# Side-chain swaps in a minibinder against a DinB superfamily protein

The target was a DinB superfamily protein from Bacteroidota: MKLAQQLANRLNEVLINGKWVTGTNIKSEIINLDWKTATKKINNLNSIADLVFHIDYYIAGVLNVLEGGDLEIKDKFSFNYPPIKSKKDWNALVSKFCKDSEKFITLVSNFTDKELKNSFVNPKYGDFYRNINVIIEHSYYHFGQIILLKKMLKPITKD

The starting binder had 79 residues: MRDLEELPDEELLELAQELQRDMEILERGYLRAAGSPNFDDDFSYSLGGELEDVIKVVEEYIEALYDEYEERQAEAEES

This is the structural model for those sequences.
Amino acid sequence: MKLAQQLANRLNEVLINGKWVTGTNIKSEIINLDWKTATKKINNLNSIADLVFHIDYYIAGVLNVLEGGDLEIKDKFSFNYPPIKSKKDWNALVSKFCKDSEKFITLVSNFTDKELKNSFVNPKYGDFYRNINVIIEHSYYHFGQIILLKKMLKPITKD
Amino acid sequence: MRDLEELPDEELLELAQELQRDMEILERGYLRAAGSPNFDDDFSYSLGGELEDVIKVVEEYIEALYDEYEERQAEAEES
């Protein structure tokens, strides 16, 4: 299996459609979640919505580089998004996460082994292989937080 | 947070056990990420600080679940 396909498979597993590591994935955990639950903060912790935006912020930033744009990621903006005040707002964030994730997976799957070794923007950031792996590892870490938050929050049953 | 008074006795224990297991999975995920050659030291420290905050909240909630269960058992014995 090509290295790029292995990376794309790991991204798909954590973001969209996997069960191997956690028995679930981020999309599955958030797609039917009520927006008031998604925006609720326990003590000073980030909400589920904060974490979904945060994960997608880095995906979208790297996706922009893959599409020929500049690296515009700045950690201080990684939680800077318009307040979610409705089901519509939440659905828009979830939809963006899914769209960015699917596009990112597709573009990553098309890399050659040689292209993965190219410098990501400049040499201090390493290569594309490293930066795609950062996204995977970052996503798994925050996914674990989403699972914990969901279990501690009072579920709103959906019919 | 879930209202502990609304949970049946069995669910108090089940939820506490599930949270404990998931917290251990998160900690292992952090250790794997922090040891990764893909993250620099500053990024790893940021994840570590956030992890500590999450663990504290989860542990307090687990303790509250067990405390509620024990209170209900004590009340049942006094009845």

The site centred on a helical stretch of the target, from R130 to M152. The binder's first helix lay along target Y141, L148 and K151, its second reached target L45 and M152, and the loop between them passed target E137 and H138.

All structures and effects on binding here came from prediction, so treat them as plausible guesses rather than measurements. Each design was made from, and compared with, the current lead, initially the starting binder.

## E50I

E50I ranked about level with the start, which remained the lead. In the binder's loop, glutamate had hydrogen-bonded to target N46; isoleucine instead rested against target F79 and H142. The polar and greasy contacts apparently had similar value.

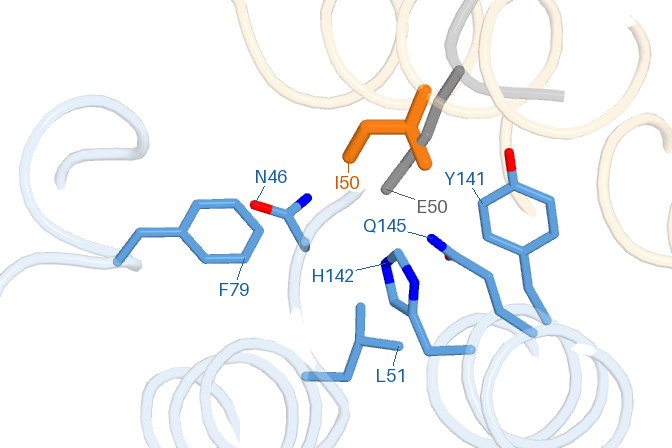
E50I near target N46, F79 and H142, with the old side chain gray, the new one orange and target residues blue. Here and below, any dashes link polar atoms that lie close in one sampled model; the text goes by what most predictions agree on, which may be fewer bonds.

## M23W, F39R and E50Y

Together, M23W, F39R and E50Y gave a poorer predicted binder. Tryptophan, like methionine, only grazed target L148. Arginine gave up the phenylalanine's packing against target V134, E137 and H138, and tyrosine lost the bond to target N46. Either loss could have mattered.

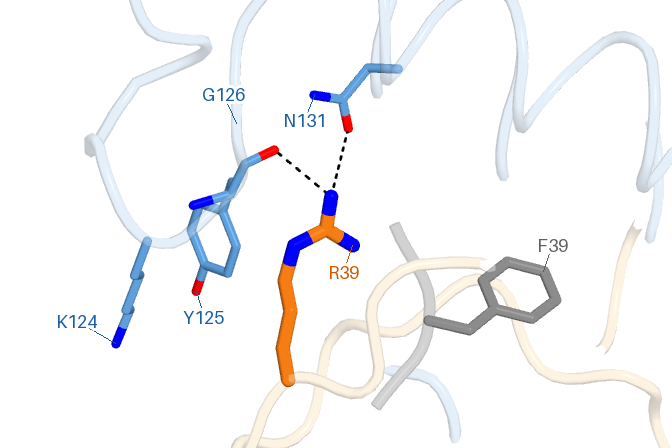
F39R near target K124, Y125 and N131, with the old binder overlaid on the new pose.

## R2Y, D22L and F43S

The design with R2Y, D22L and F43S ranked lower. Binder R2 had hydrogen-bonded to the target backbone at K151 and M152, whereas tyrosine merely brushed target I42 and N43. Leucine could not keep the salt bridge to target K151, and serine lost the packing on target H138. The whole binder also shifted, further obscuring the cause.

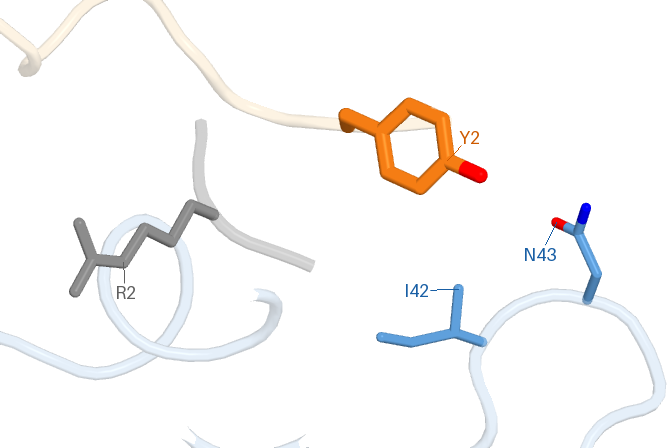
R2Y beside target I42 and N43, with the old binder overlaid on the new pose.

## E18A

E18A left predicted binding essentially unchanged and was not kept. Alanine in the first helix still touched target K151, but without a salt bridge. That bridge seemed dispensable, perhaps because binder D22 also paired with the lysine.

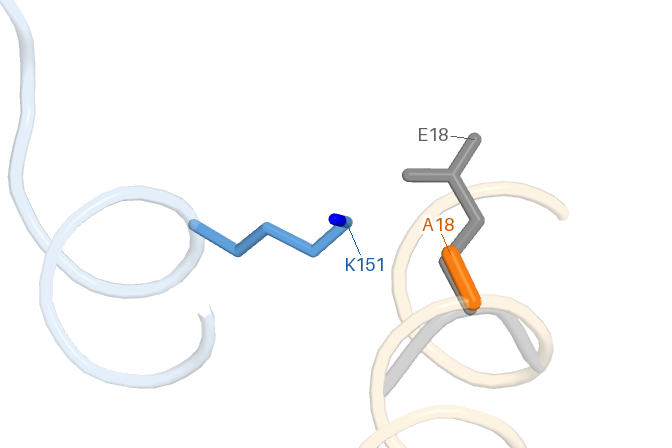
E18A beside target K151.

## E50D

E50D was predicted to bind far more tightly and became the current lead. Aspartate, one methylene shorter than glutamate, kept the hydrogen bond to target N46 and added one to target Q145. Elsewhere in the loop, binder D40 engaged target K124 and Y125, and binder D42 paired backbone to backbone with target D75. The shorter acid may have helped seat the whole loop.

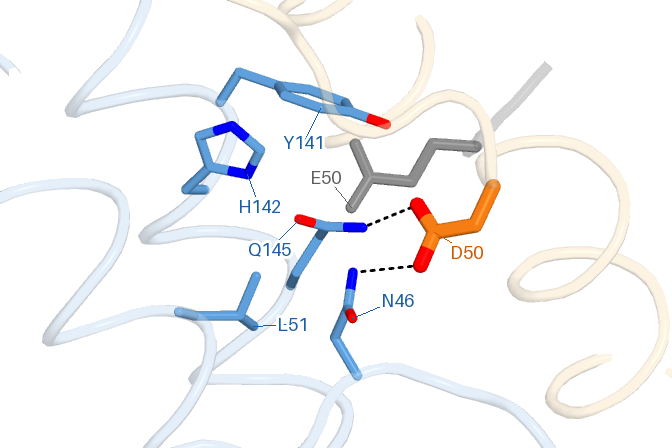
E50D among target N46, H142 and Q145.

## V58E

V58E was inferior by the score. This second-helix position lay against target L148 and M152 both before and after. Placing a charge against those nonpolar side chains probably cost hydration without offering a partner in return.

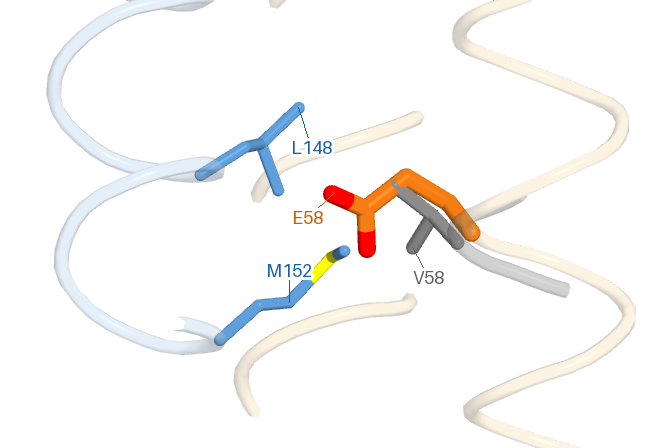
V58E against target L148 and M152.

## A33P

A33P was expected to reduce affinity sharply. Alanine in the first helix had touched target E137; proline held no lasting contact, and binder R32 lost its salt bridge to that glutamate. Proline lacks a backbone amide hydrogen and may have distorted the helix.

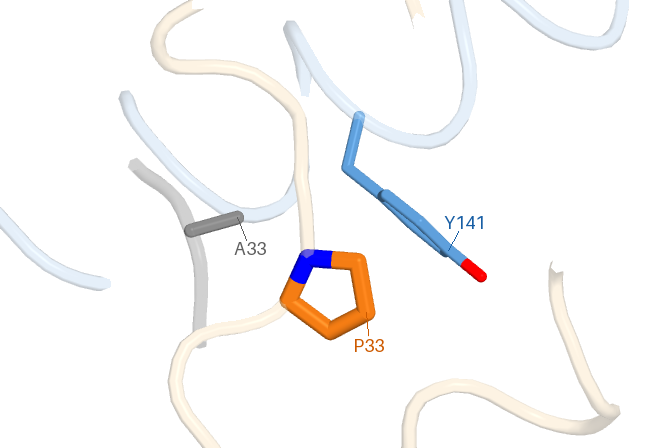
A33P near target Y141, with the old binder overlaid on the new pose.

## S44Q, Y45E and E68R

Combining S44Q, Y45E and E68R made a much poorer predicted binder. In the lead, binder S44 hydrogen-bonded to target D75, while binder Y45 nestled among target Y58, V62, V134 and I135 and bonded to target N131. Both replacements lost these contacts; position 68 had no stable contact either way. Exchanging a ring for a charge at a largely hydrophobic patch was a plausible cause, though untested alone.

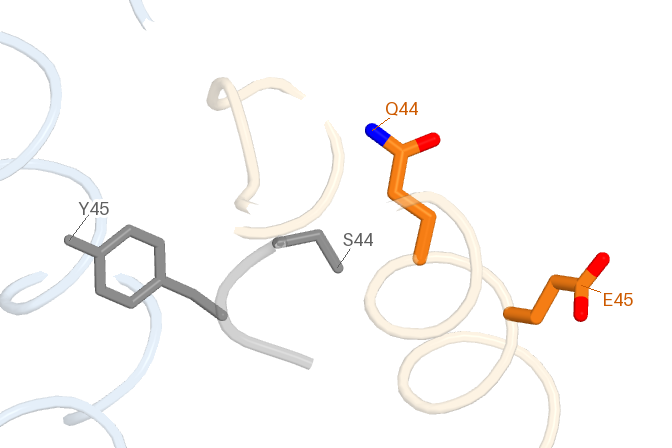
Y45E and S44Q, with the old binder overlaid on the new pose and no target residue close enough to draw.

## G29Y, F43T and L47E

G29Y, F43T and L47E together ranked far lower. Tyrosine added packing against target V21, Y140 and Y141, but threonine abandoned the phenylalanine's seat among target Y58, L71, I73, F120 and Y125. Glutamate traded leucine's contact with target Y141 for a hydrogen bond to target H54, close to the negative target D75. Lost packing and repulsion may both have contributed, and the binder shifted as well.

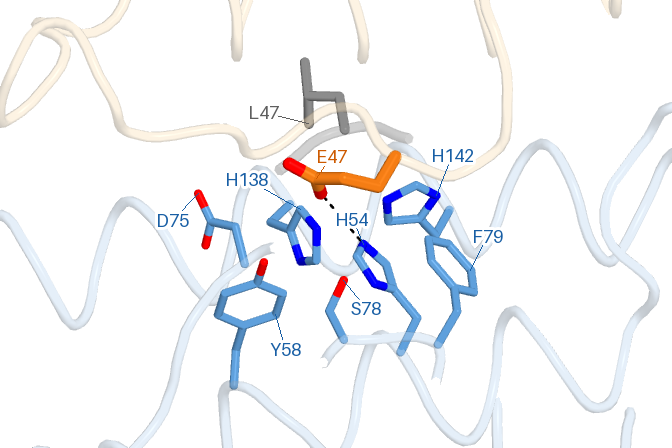
L47E near target H54, D75 and H138.

## E18D, S46A and D50R

With E18D, S46A and D50R, the binder was predicted to bind much more weakly. The shorter acid at 18 lost its bridge to target K151, a loss tolerated earlier. Alanine at 46 kept backbone bonds to target H54 and H138. Arginine at 50 forfeited the bonds to target N46 and Q145, making it the likeliest suspect.

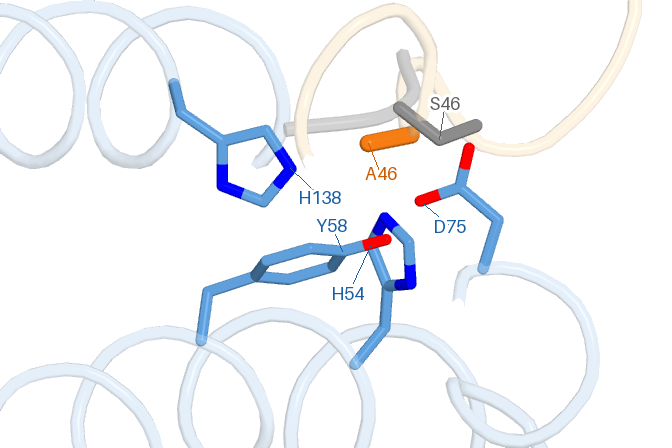
S46A among target H54, Y58, D75 and H138.

## R2I, Y30R and D50T

The set R2I, Y30R and D50T was markedly inferior by the score. Isoleucine touched target M152 but lost the hydrogen bonds to the target backbone. Arginine at 30 leaned on target Y141, as tyrosine had. Threonine, though small and polar, reproduced neither of the aspartate's bonds at 50.

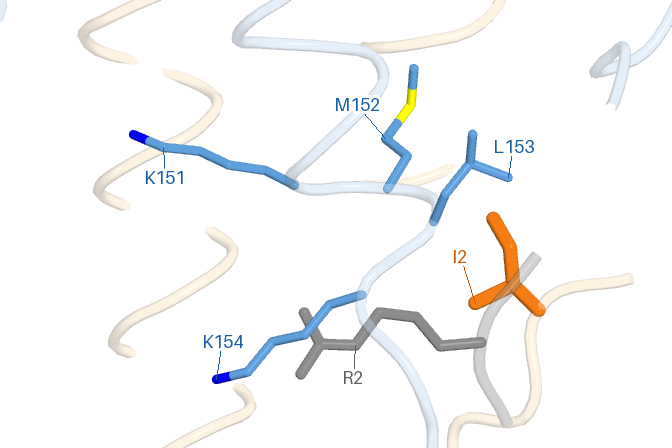
R2I beside target K151, M152 and K154.

## D22M, A33K and N38W

D22M, A33K and N38W were jointly expected to reduce affinity greatly. Methionine lay against target I147 and L148 without the bridge to target K151. Lysine, despite its positive charge, lost alanine's contact with target E137. Tryptophan gained packing on target Y125 and R130, evidently without compensating.

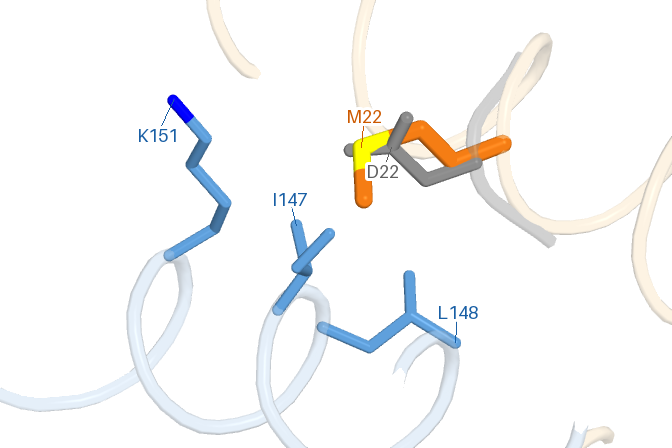
D22M near target I147, L148 and K151.

## S36L, V54T and Y61F

S36L, V54T and Y61F yielded a better predicted binder, and all three were carried forward. Serine in the loop had only skimmed target R130, whereas leucine settled against target V134. Threonine loosened the contact with target L45, and phenylalanine kept tyrosine's contact with target M152. The new hydrophobic pairing at 36 was an attractive explanation, but no design isolated it.

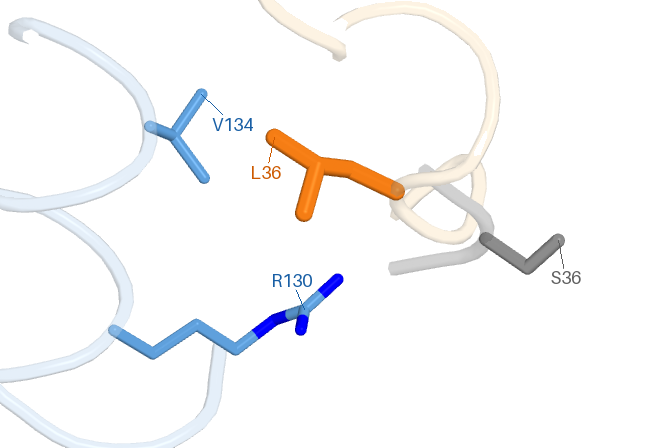
S36L near target R130 and V134.

## F43L, Y45F and D53S

The design carrying F43L, Y45F and D53S was predicted to bind more weakly. Leucine retained target L71 and I73 but no longer reached the target's aromatic Y58, F120 and Y125. Phenylalanine kept most of the tyrosine's packing but lacked the hydroxyl that had bonded to target N131. Position 53 stayed peripheral. Hydrophobicity alone seemed insufficient in this loop.

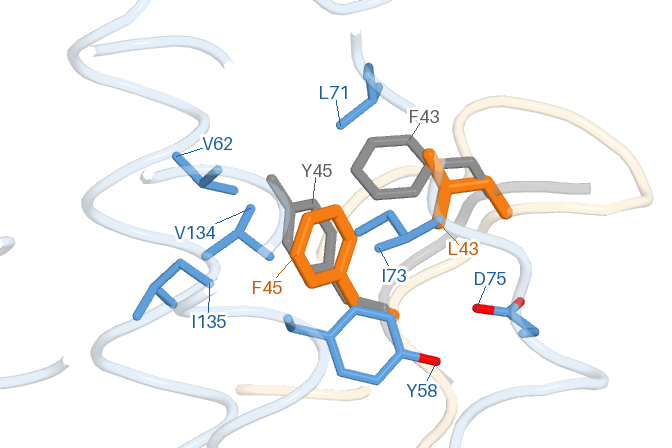
Y45F and F43L among target Y58, V62, L71, I73, V134 and I135.

## L47Y

L47Y ranked far below the current lead. Tyrosine kept leucine's contact with target Y141 and added packing and a hydrogen bond at target H138, while binder A33 lost touch with target E137. These contacts did not explain so large a drop, though the ring may have crowded the loop.

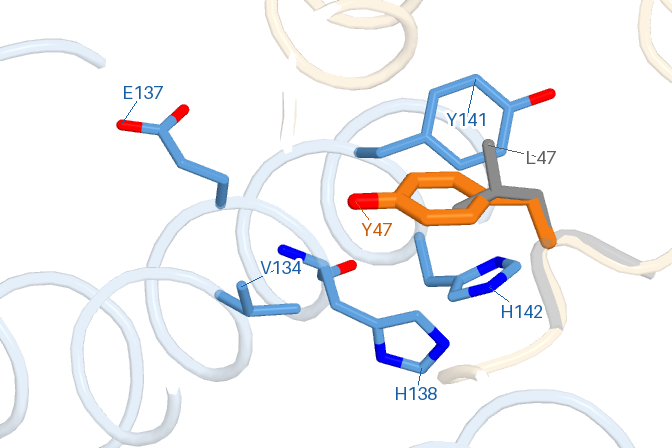
L47Y near target E137, H138 and Y141.

## D50F

D50F made a far poorer predicted binder. The ring lay against target F79, Y141 and H142 in place of the hydrogen bonds to target N46 and Q145, and binder D40 and D42 lost bonds to the target too. As with isoleucine, nonpolar packing apparently could not supply what aspartate did.

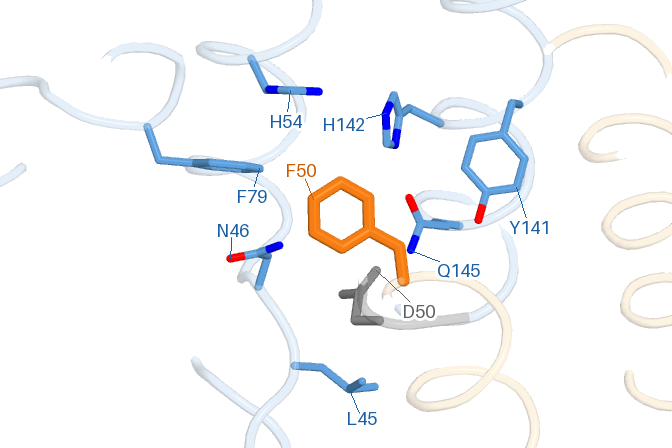
D50F among target N46, F79, Y141, H142 and Q145.

## D22Q

D22Q made little difference by the score, so aspartate stayed. Glutamine gave up the salt bridge but lay against target I147, L148 and K151. The charge therefore looked optional, which cautioned against blaming that lost bridge for the earlier leucine and methionine results.

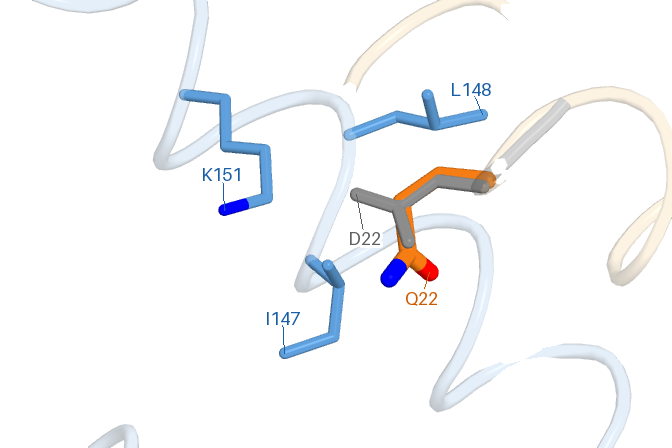
D22Q beside target I147, L148 and K151.

## G29A, A33Y and I55V

G29A, A33Y and I55V were together expected to enhance affinity, and this design took the lead. In the first helix, alanine met target Y140 and Y141, where glycine had hardly made contact; alanine also generally favors helices. Tyrosine extended position 33's reach from target E137 to H138. Position 55 had no persistent target contact before or after. Fuller packing along the helix probably helped, though the credit could not be divided.

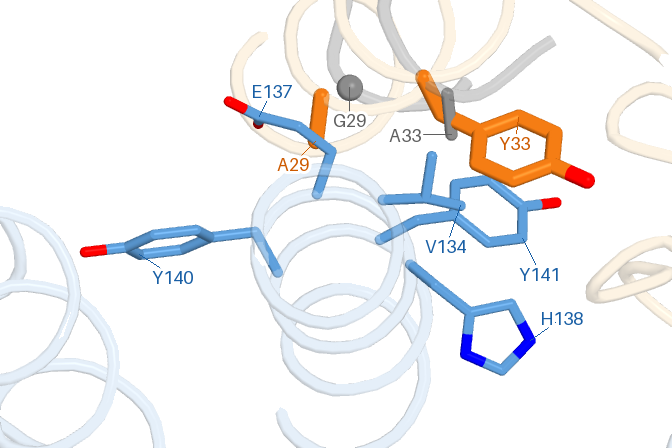
A33Y and G29A against target E137, H138, Y140 and Y141.

## The accumulated swaps

That design was the best overall, ranking far above the start with a confidently predicted interface. It carried G29A, A33Y, S36L, E50D, V54T, I55V and Y61F.

Its sequence was: MRDLEELPDEELLELAQELQRDMEILERAYLRYAGLPNFDDDFSYSLGGDLEDTVKVVEEFIEALYDEYEERQAEAEES

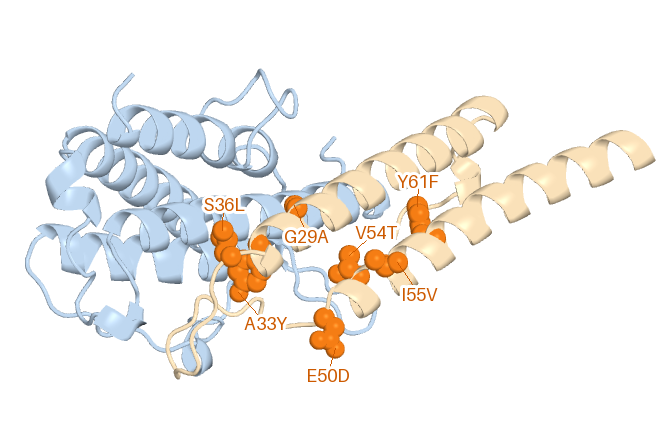
The whole complex, with the target pale blue, the binder pale orange and side chains that differ from the start as orange spheres.

## What this target wants

In the binder's loop, the predictions favored F43 against target Y58, L71, I73, F120 and Y125, and Y45 against target V62, V134 and I135, with its hydroxyl bonded to target N131. Binder S44 supplied hydrogen bonds to target D75. Position 47 favored leucine over tyrosine. Aspartate at 50 gave the clearest single gain, although its own bonds were no longer evident in the final model, so it may have acted partly through loop shape.

Along the helices, the predictions favored nonpolar side chains, such as binder L26 and V58, against target Y141, L148 and M152. Binder A29, Y33 and nearby L36 added packing, with support only from combined swaps. The salt bridges to target K151 appeared individually expendable.

The predictions argued against proline at 33, glutamate at 58, bulky rings at 47 or 50, and combinations that shrank or removed the aromatic side chains at 43 and 45.